The target was a pentapeptide repeat-containing protein from Salmonella enterica.

Target sequence: MNSADLSKILEEHKVWITSMRESGSRANLRDANLRDANLRGANLRDANLRGADLRGANLRDANLRDANLCGANLCGANLRGANLRDANLRDANLCGADLRGANLRDAN

Starting nanobody, numbered sequentially along its chain: QVQLVESGGGLVQAGGSLTLSCVASGRTSSIRDMGWFRQAPGKEREFVAAIDWSDGSTNYADSVKGRFTISRDDAKNTVYLQMNSLKPEETAVYYCAALSLNYYNSGRRYNFYWGQGTQVTVSS

All structures and changes in binding described here were predicted by computation, and none was observed experimentally.

## Round 1: Y103I

The CDR3 swap Y103I left predicted binding essentially unchanged. The tyrosine had only grazed target D86, and the isoleucine did the same. Neither the aromatic ring nor its hydroxyl seemed to contribute much at this edge of the interface. The starting design remained the reference, the best design so far and the basis for the next swap.

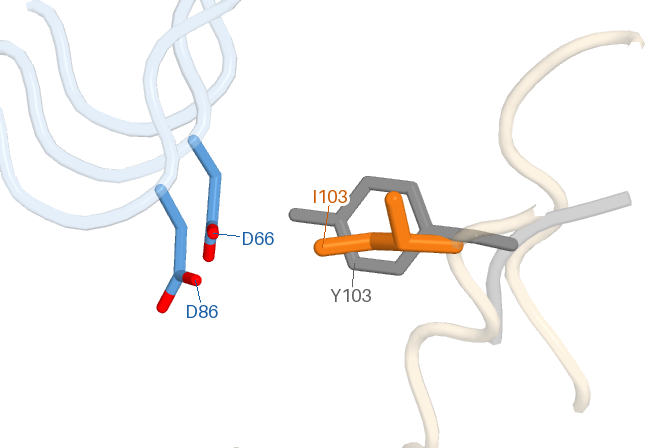
Y103I near target D66 and D86, with the old side chain in gray, the new one in orange and target residues in blue. Dashes in these pictures mark polar contacts in a single prediction; the text counts only contacts that most of the models share.

## Round 2: R32Y

With R32Y in CDR1, the nanobody was predicted to bind far worse, and the swap was dropped. The arginine had formed salt bridges with target D66 and D86, despite lying near the positive charge of target R65. The variant could not be placed reliably on the target. A neutral ring cannot pair with carboxylates as a guanidinium group does, which was the likely cause.

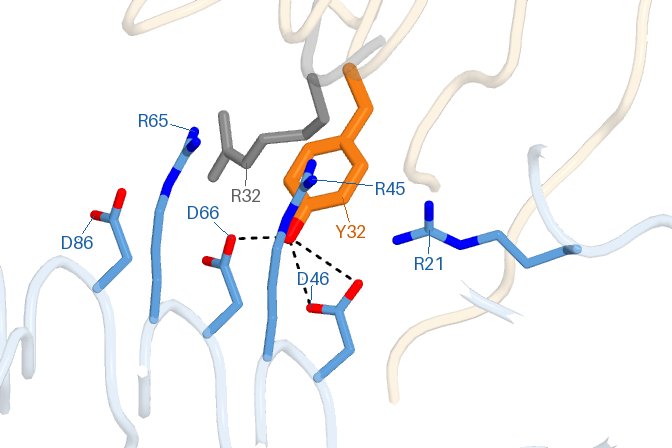
R32Y with target R21, R45, D46, R65, D66 and D86.

## Round 3: R32H

R32H also fell far below the reference in silico and was discarded. The histidine only brushed target R45, R65 and D66, and the salt bridges were gone. Being shorter than arginine and mostly uncharged, it probably lacked both the reach and the charge for this site. Elsewhere, binder F47 lost a backbone hydrogen bond to target E22, while binder Y110 gained contact with target W16.

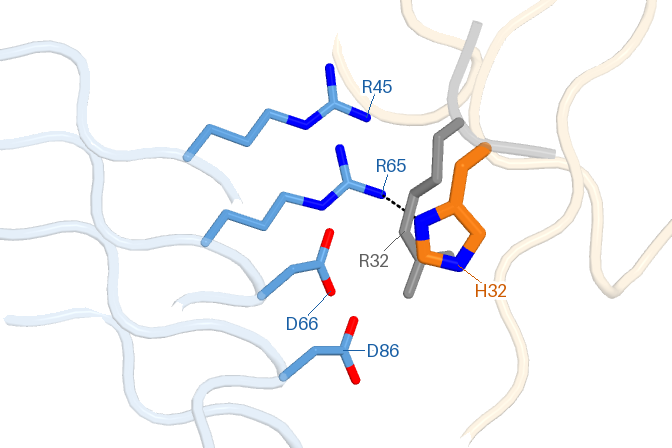
R32H beside target R45, R65, D66 and D86.

## Round 4: G35A/L99Y

The double swap G35A/L99Y was expected to hurt binding severely and was not kept. In the reference, G35 of CDR1 lay just within reach of target M20, and L99 of CDR3 rested against target R21. The variant had no dependable binding pose. Both swaps added bulk near adjacent target residues, so crowding was plausible, although neither could be blamed individually.

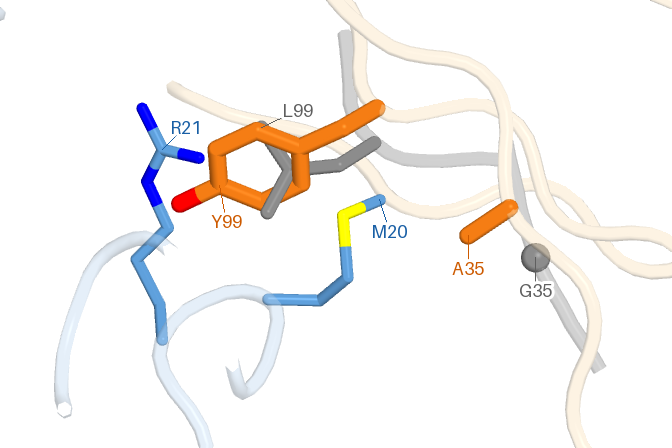
G35A/L99Y with target M20 and R21.

## Round 5: R108M

Predicted binding was reduced by R108M in CDR3, so the arginine stayed. It had lain against target D66 and donated a hydrogen bond to that residue's backbone, whereas methionine made only glancing contact. Methionine is long and flexible, but its side chain has no donor, which may explain the loss. A new contact between binder Y110 and target W16 did not make up the difference.

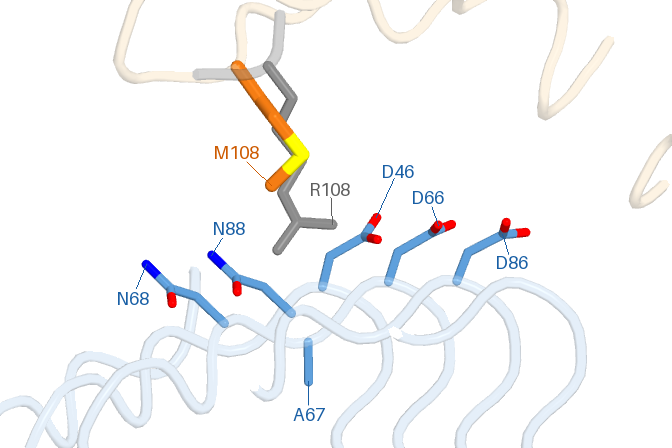
R108M among target D46, D66, A67, N68, D86 and N88.

## Round 6: R32Q/N59L

The R32Q/N59L variant was expected to be a much weaker binder and was set aside. No convincing complex emerged. Glutamine can form hydrogen bonds but lacks the charge that binder R32 had offered to target D66 and D86, while leucine replaced a polar CDR2 side chain beside target T18. The earlier rounds made R32Q the likelier cause, but the effect of N59L was not isolated.

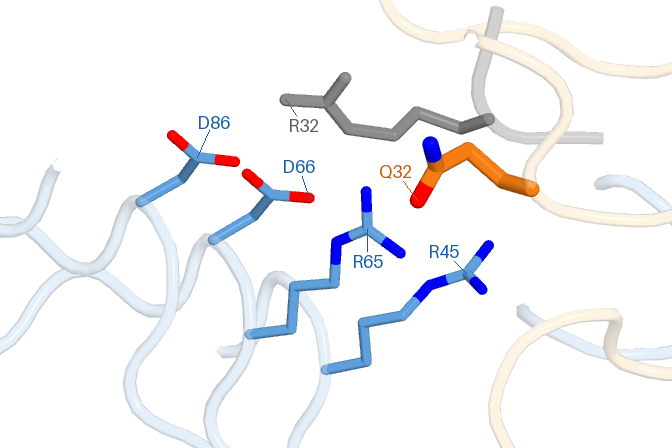
R32Q with target R45, R65, D66 and D86.

## Round 7: A50W

A50W in CDR2 sharply reduced predicted binding and was rejected. The alanine's methyl group had touched target M20, a residue also surrounded by binder D33, F37, F47 and F112. With tryptophan, the nanobody's position on the target became uncertain. The large indole probably took up space that the methionine needed, and extra hydrophobic surface is of little use where it cannot fit.

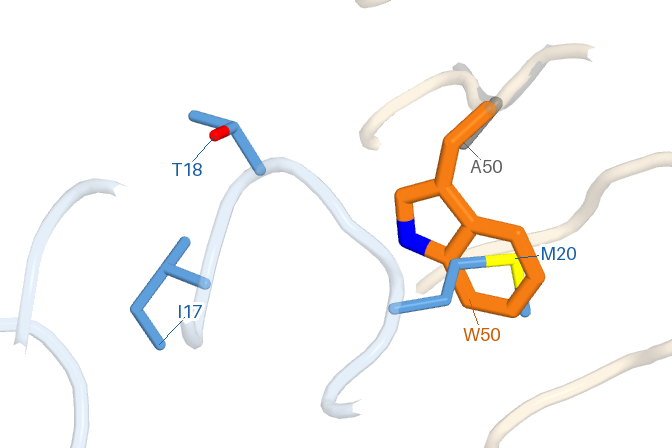
A50W laid onto the reference pose, with target I17, T18 and M20.

## Round 8: R32E/A97Q

R32E/A97Q underperformed the reference by a wide margin in silico and went no further. Its binding geometry was unresolved. Glutamate would bring a negative charge toward target D66 and D86, turning attraction into likely repulsion. In CDR3, glutamine would put a larger, polar group where alanine had lightly touched target M20. Either change could have contributed.

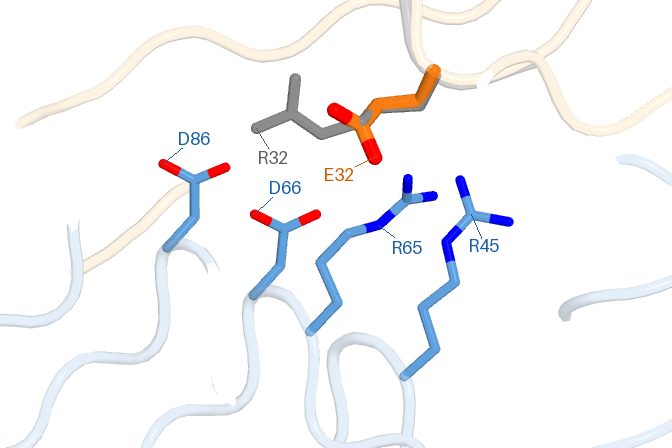
R32E superimposed on the reference pose, with target R45, R65, D66 and D86.

## Round 9: Y103S

Y103S was expected neither to help nor to hurt, and the reference stood. The small serine made no persistent contact with the target, giving up the tyrosine's marginal approach to target D86. Together with the isoleucine result, this suggested that binder position 103 tolerated side chains of quite different size and polarity.

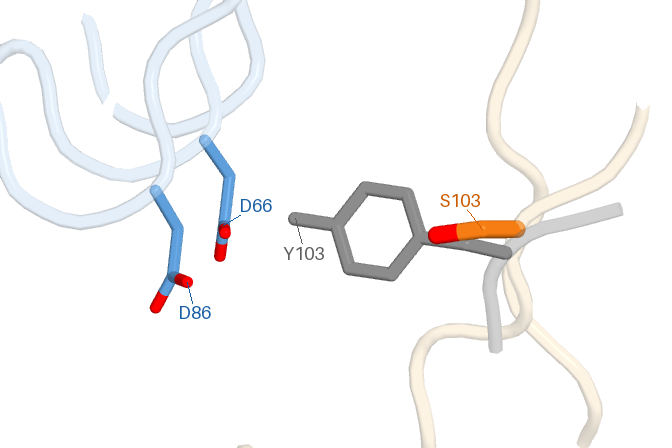
Y103S near target D66 and D86.

## Round 10: R108L

The nanobody carrying R108L was predicted to bind worse and was not retained. Leucine skimmed target D66 and D86, without the arginine's close fit or its hydrogen bond to the D66 backbone. As with methionine, a hydrocarbon-rich side chain seemed a poor partner for a surface offering carbonyl and carboxylate oxygens.

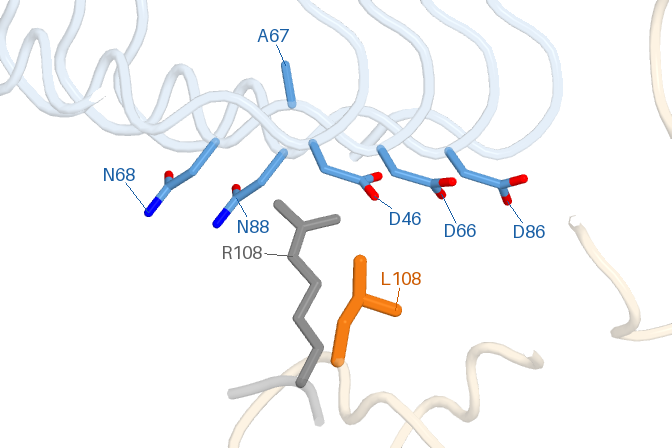
R108L among target D46, D66, A67, N68, D86 and N88.

## Round 11: R32K/F112I

Predicted binding dropped steeply with R32K/F112I, and both swaps were discarded. The variant yielded no trustworthy pose. Lysine preserved the charge at binder position 32, but its compact amine might not span target D66 and D86 as arginine had. F112I removed a CDR3 aromatic ring from beside target M20. Because the swaps came together, the round did not establish whether lysine alone would be tolerated.

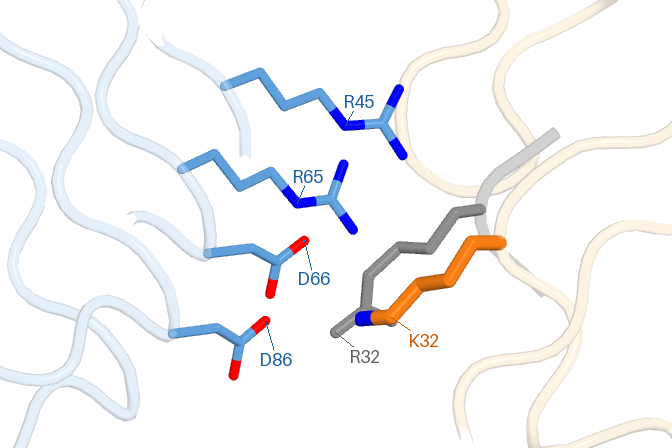
R32K beside target R45, R65, D66 and D86.

## Round 12: D52E

D52E in CDR2 performed about as well as the reference in silico and was not adopted. Glutamate maintained the salt bridge that aspartate had made with target R45. The charge was conserved, and the flexible partners could presumably accommodate an extra methylene group without gain or penalty.

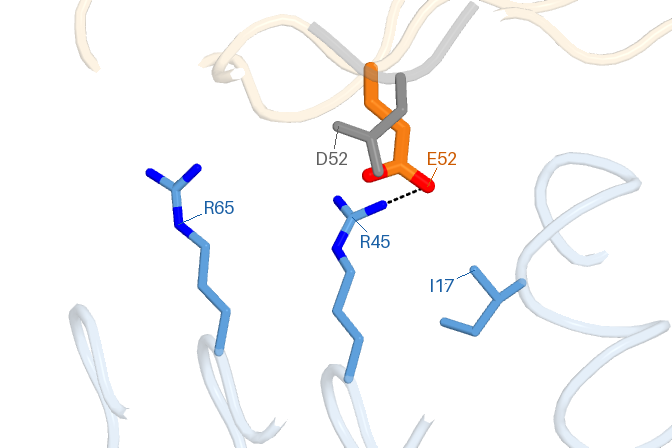
D52E with target I17, R45 and R65.

## Round 13: N59T

With N59T, predicted binding was about the same, so the reference stayed in place. Threonine sat against target T18, as asparagine had. Elsewhere, binder Y110 gained contact with target W16, while hydrogen bonds from binder F47 to target E22 and from binder S54 to target R65 disappeared. These shifts either offset one another or mattered little.

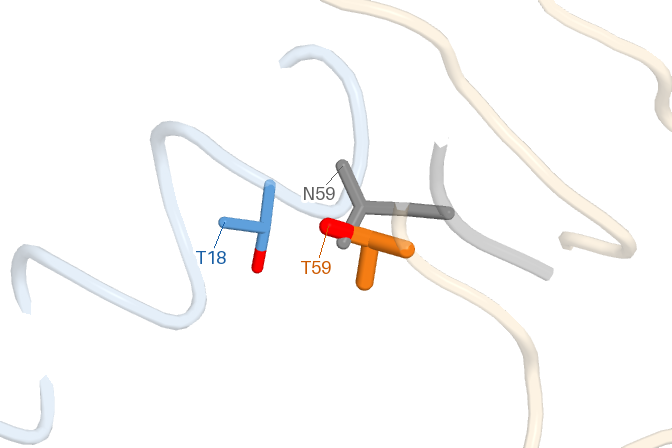
N59T beside target T18.

## Round 14: N59Y

N59Y improved predicted binding, and the variant became the reference. Tyrosine leaned on target T18, the same partner that asparagine and threonine had, so the contacts alone did not explain the gain. One possibility was that its broad ring covered that part of the target more fully than either smaller side chain could.

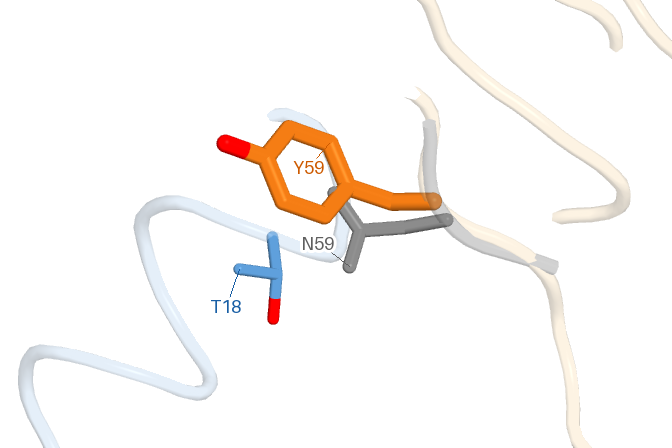
N59Y beside target T18.

## Round 15: L99S

L99S was expected to weaken binding greatly relative to the new reference, and leucine was retained. It had lain against target R21, whereas the serine variant found no well-defined position on the target. Arginine has a hydrocarbon stem that a nonpolar neighbor can cover, and serine was probably too small and polar for that role. The earlier loss with G35A/L99Y was compatible with an upper size limit as well, but did not prove one.

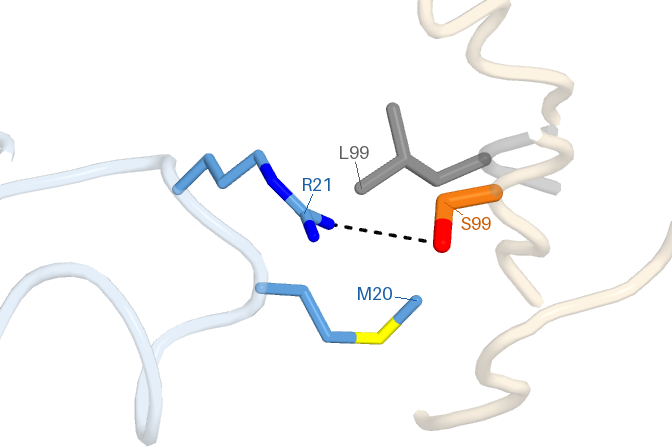
L99S with target M20 and R21.

## Round 16: Y110R

The CDR3 swap Y110R outperformed the reference in silico and was carried forward alongside N59Y. Tyrosine had nestled against target R21 and D46 and formed hydrogen bonds with them. Arginine instead made a salt bridge with D46 and lay along target W16 and R26, while binder F112 gained contact with target R21.

The new charge also sat close to the positive charges of target R21 and R26. The ion pair and the contact with tryptophan, whose ring often favors cations, apparently outweighed that repulsion.

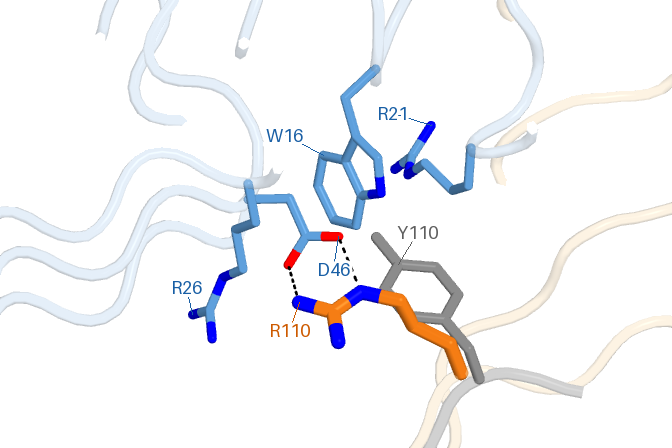
Y110R among target W16, R21, R26 and D46.

## Round 17: S54P/Y103T

The S54P/Y103T variant was predicted to bind better and took over as the reference. In CDR2, proline exchanged the serine's hydrogen bond to target R65 for close packing, and binder D52 and D55 gained salt bridges with that arginine. Proline restricts the backbone and may have held the loop in a shape that presented these acids well.

In CDR3, Y103 had by then acquired a hydrogen bond to target D66, whereas threonine made no lasting target contact. The new interactions pointed toward S54P, but neither swap was tried alone, so the gain belonged to the pair.

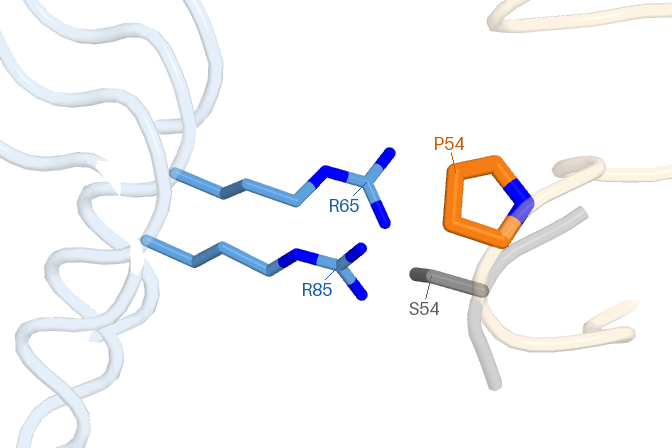
S54P with target R65 and R85.

## Round 18: R32Y

R32Y, repeated on the updated reference, was again expected to give a far weaker binder and was rejected. This time the variant could be placed: tyrosine kept contact with target D66 and formed a hydrogen bond to target D46. However, the salt bridges to target D66 and D86 and a backbone hydrogen bond to target R45 were lost, and binder F112 no longer rested on target R21. A neutral hydrogen bond seemed a poor substitute for charge pairing here.

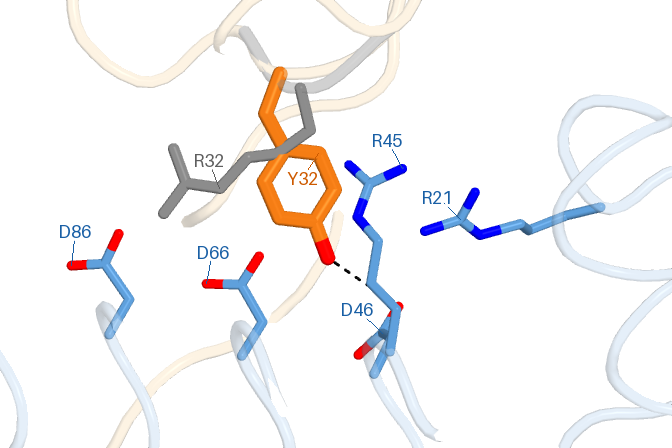
R32Y with target R21, R45, D46, D66 and D86.

## The resulting design

The best design carried S54P/N59Y/Y103T/Y110R and was predicted to bind far better than the starting nanobody.

Final sequence: QVQLVESGGGLVQAGGSLTLSCVASGRTSSIRDMGWFRQAPGKEREFVAAIDWPDGSTYYADSVKGRFTISRDDAKNTVYLQMNSLKPEETAVYYCAALSLNTYNSGRRRNFYWGQGTQVTVSS

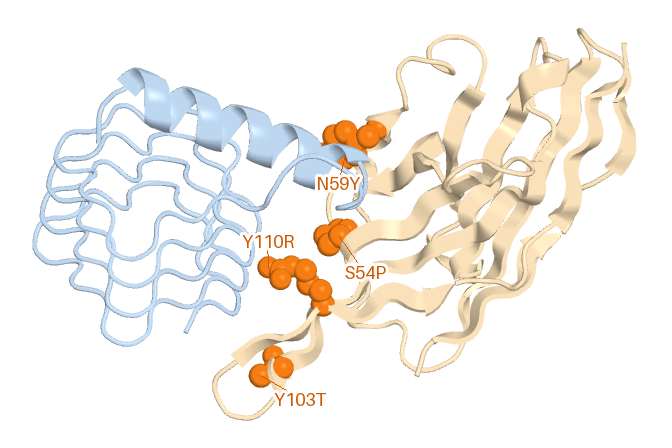
The final complex, with the target in pale blue, the binder in pale orange and the side chains changed by S54P/N59Y/Y103T/Y110R as orange spheres.

The predictions favored a binder that met the target's acidic residues with arginines. Binder R32 paired with target D66 and D86, and every variant lacking it fared much worse. Binder R108 engaged the backbone of those same residues and the charge of D66, while binder R110 paired with target D46 beside W16. The target's own arginines were met by acids: binder D33 faced target R21 and R45, binder D52 faced R45 and R65, and binder D55 faced R65. Of these acids only D52 was varied, and glutamate served about equally well in the starting design.

Nonpolar contacts appeared to depend on fit. Target M20 was enclosed by binder residues including framework F37 and F47 and the small A50 and A97, while binder L99 and F112 flanked target R21. The predictions preferred tyrosine at binder position 59, against target T18, and proline at 54 when accompanied by threonine at 103, an otherwise tolerant position. They disfavored neutral or acidic replacements for binder R32, hydrophobic replacements for R108, a bulky side chain at position 50 and a small polar one at position 99.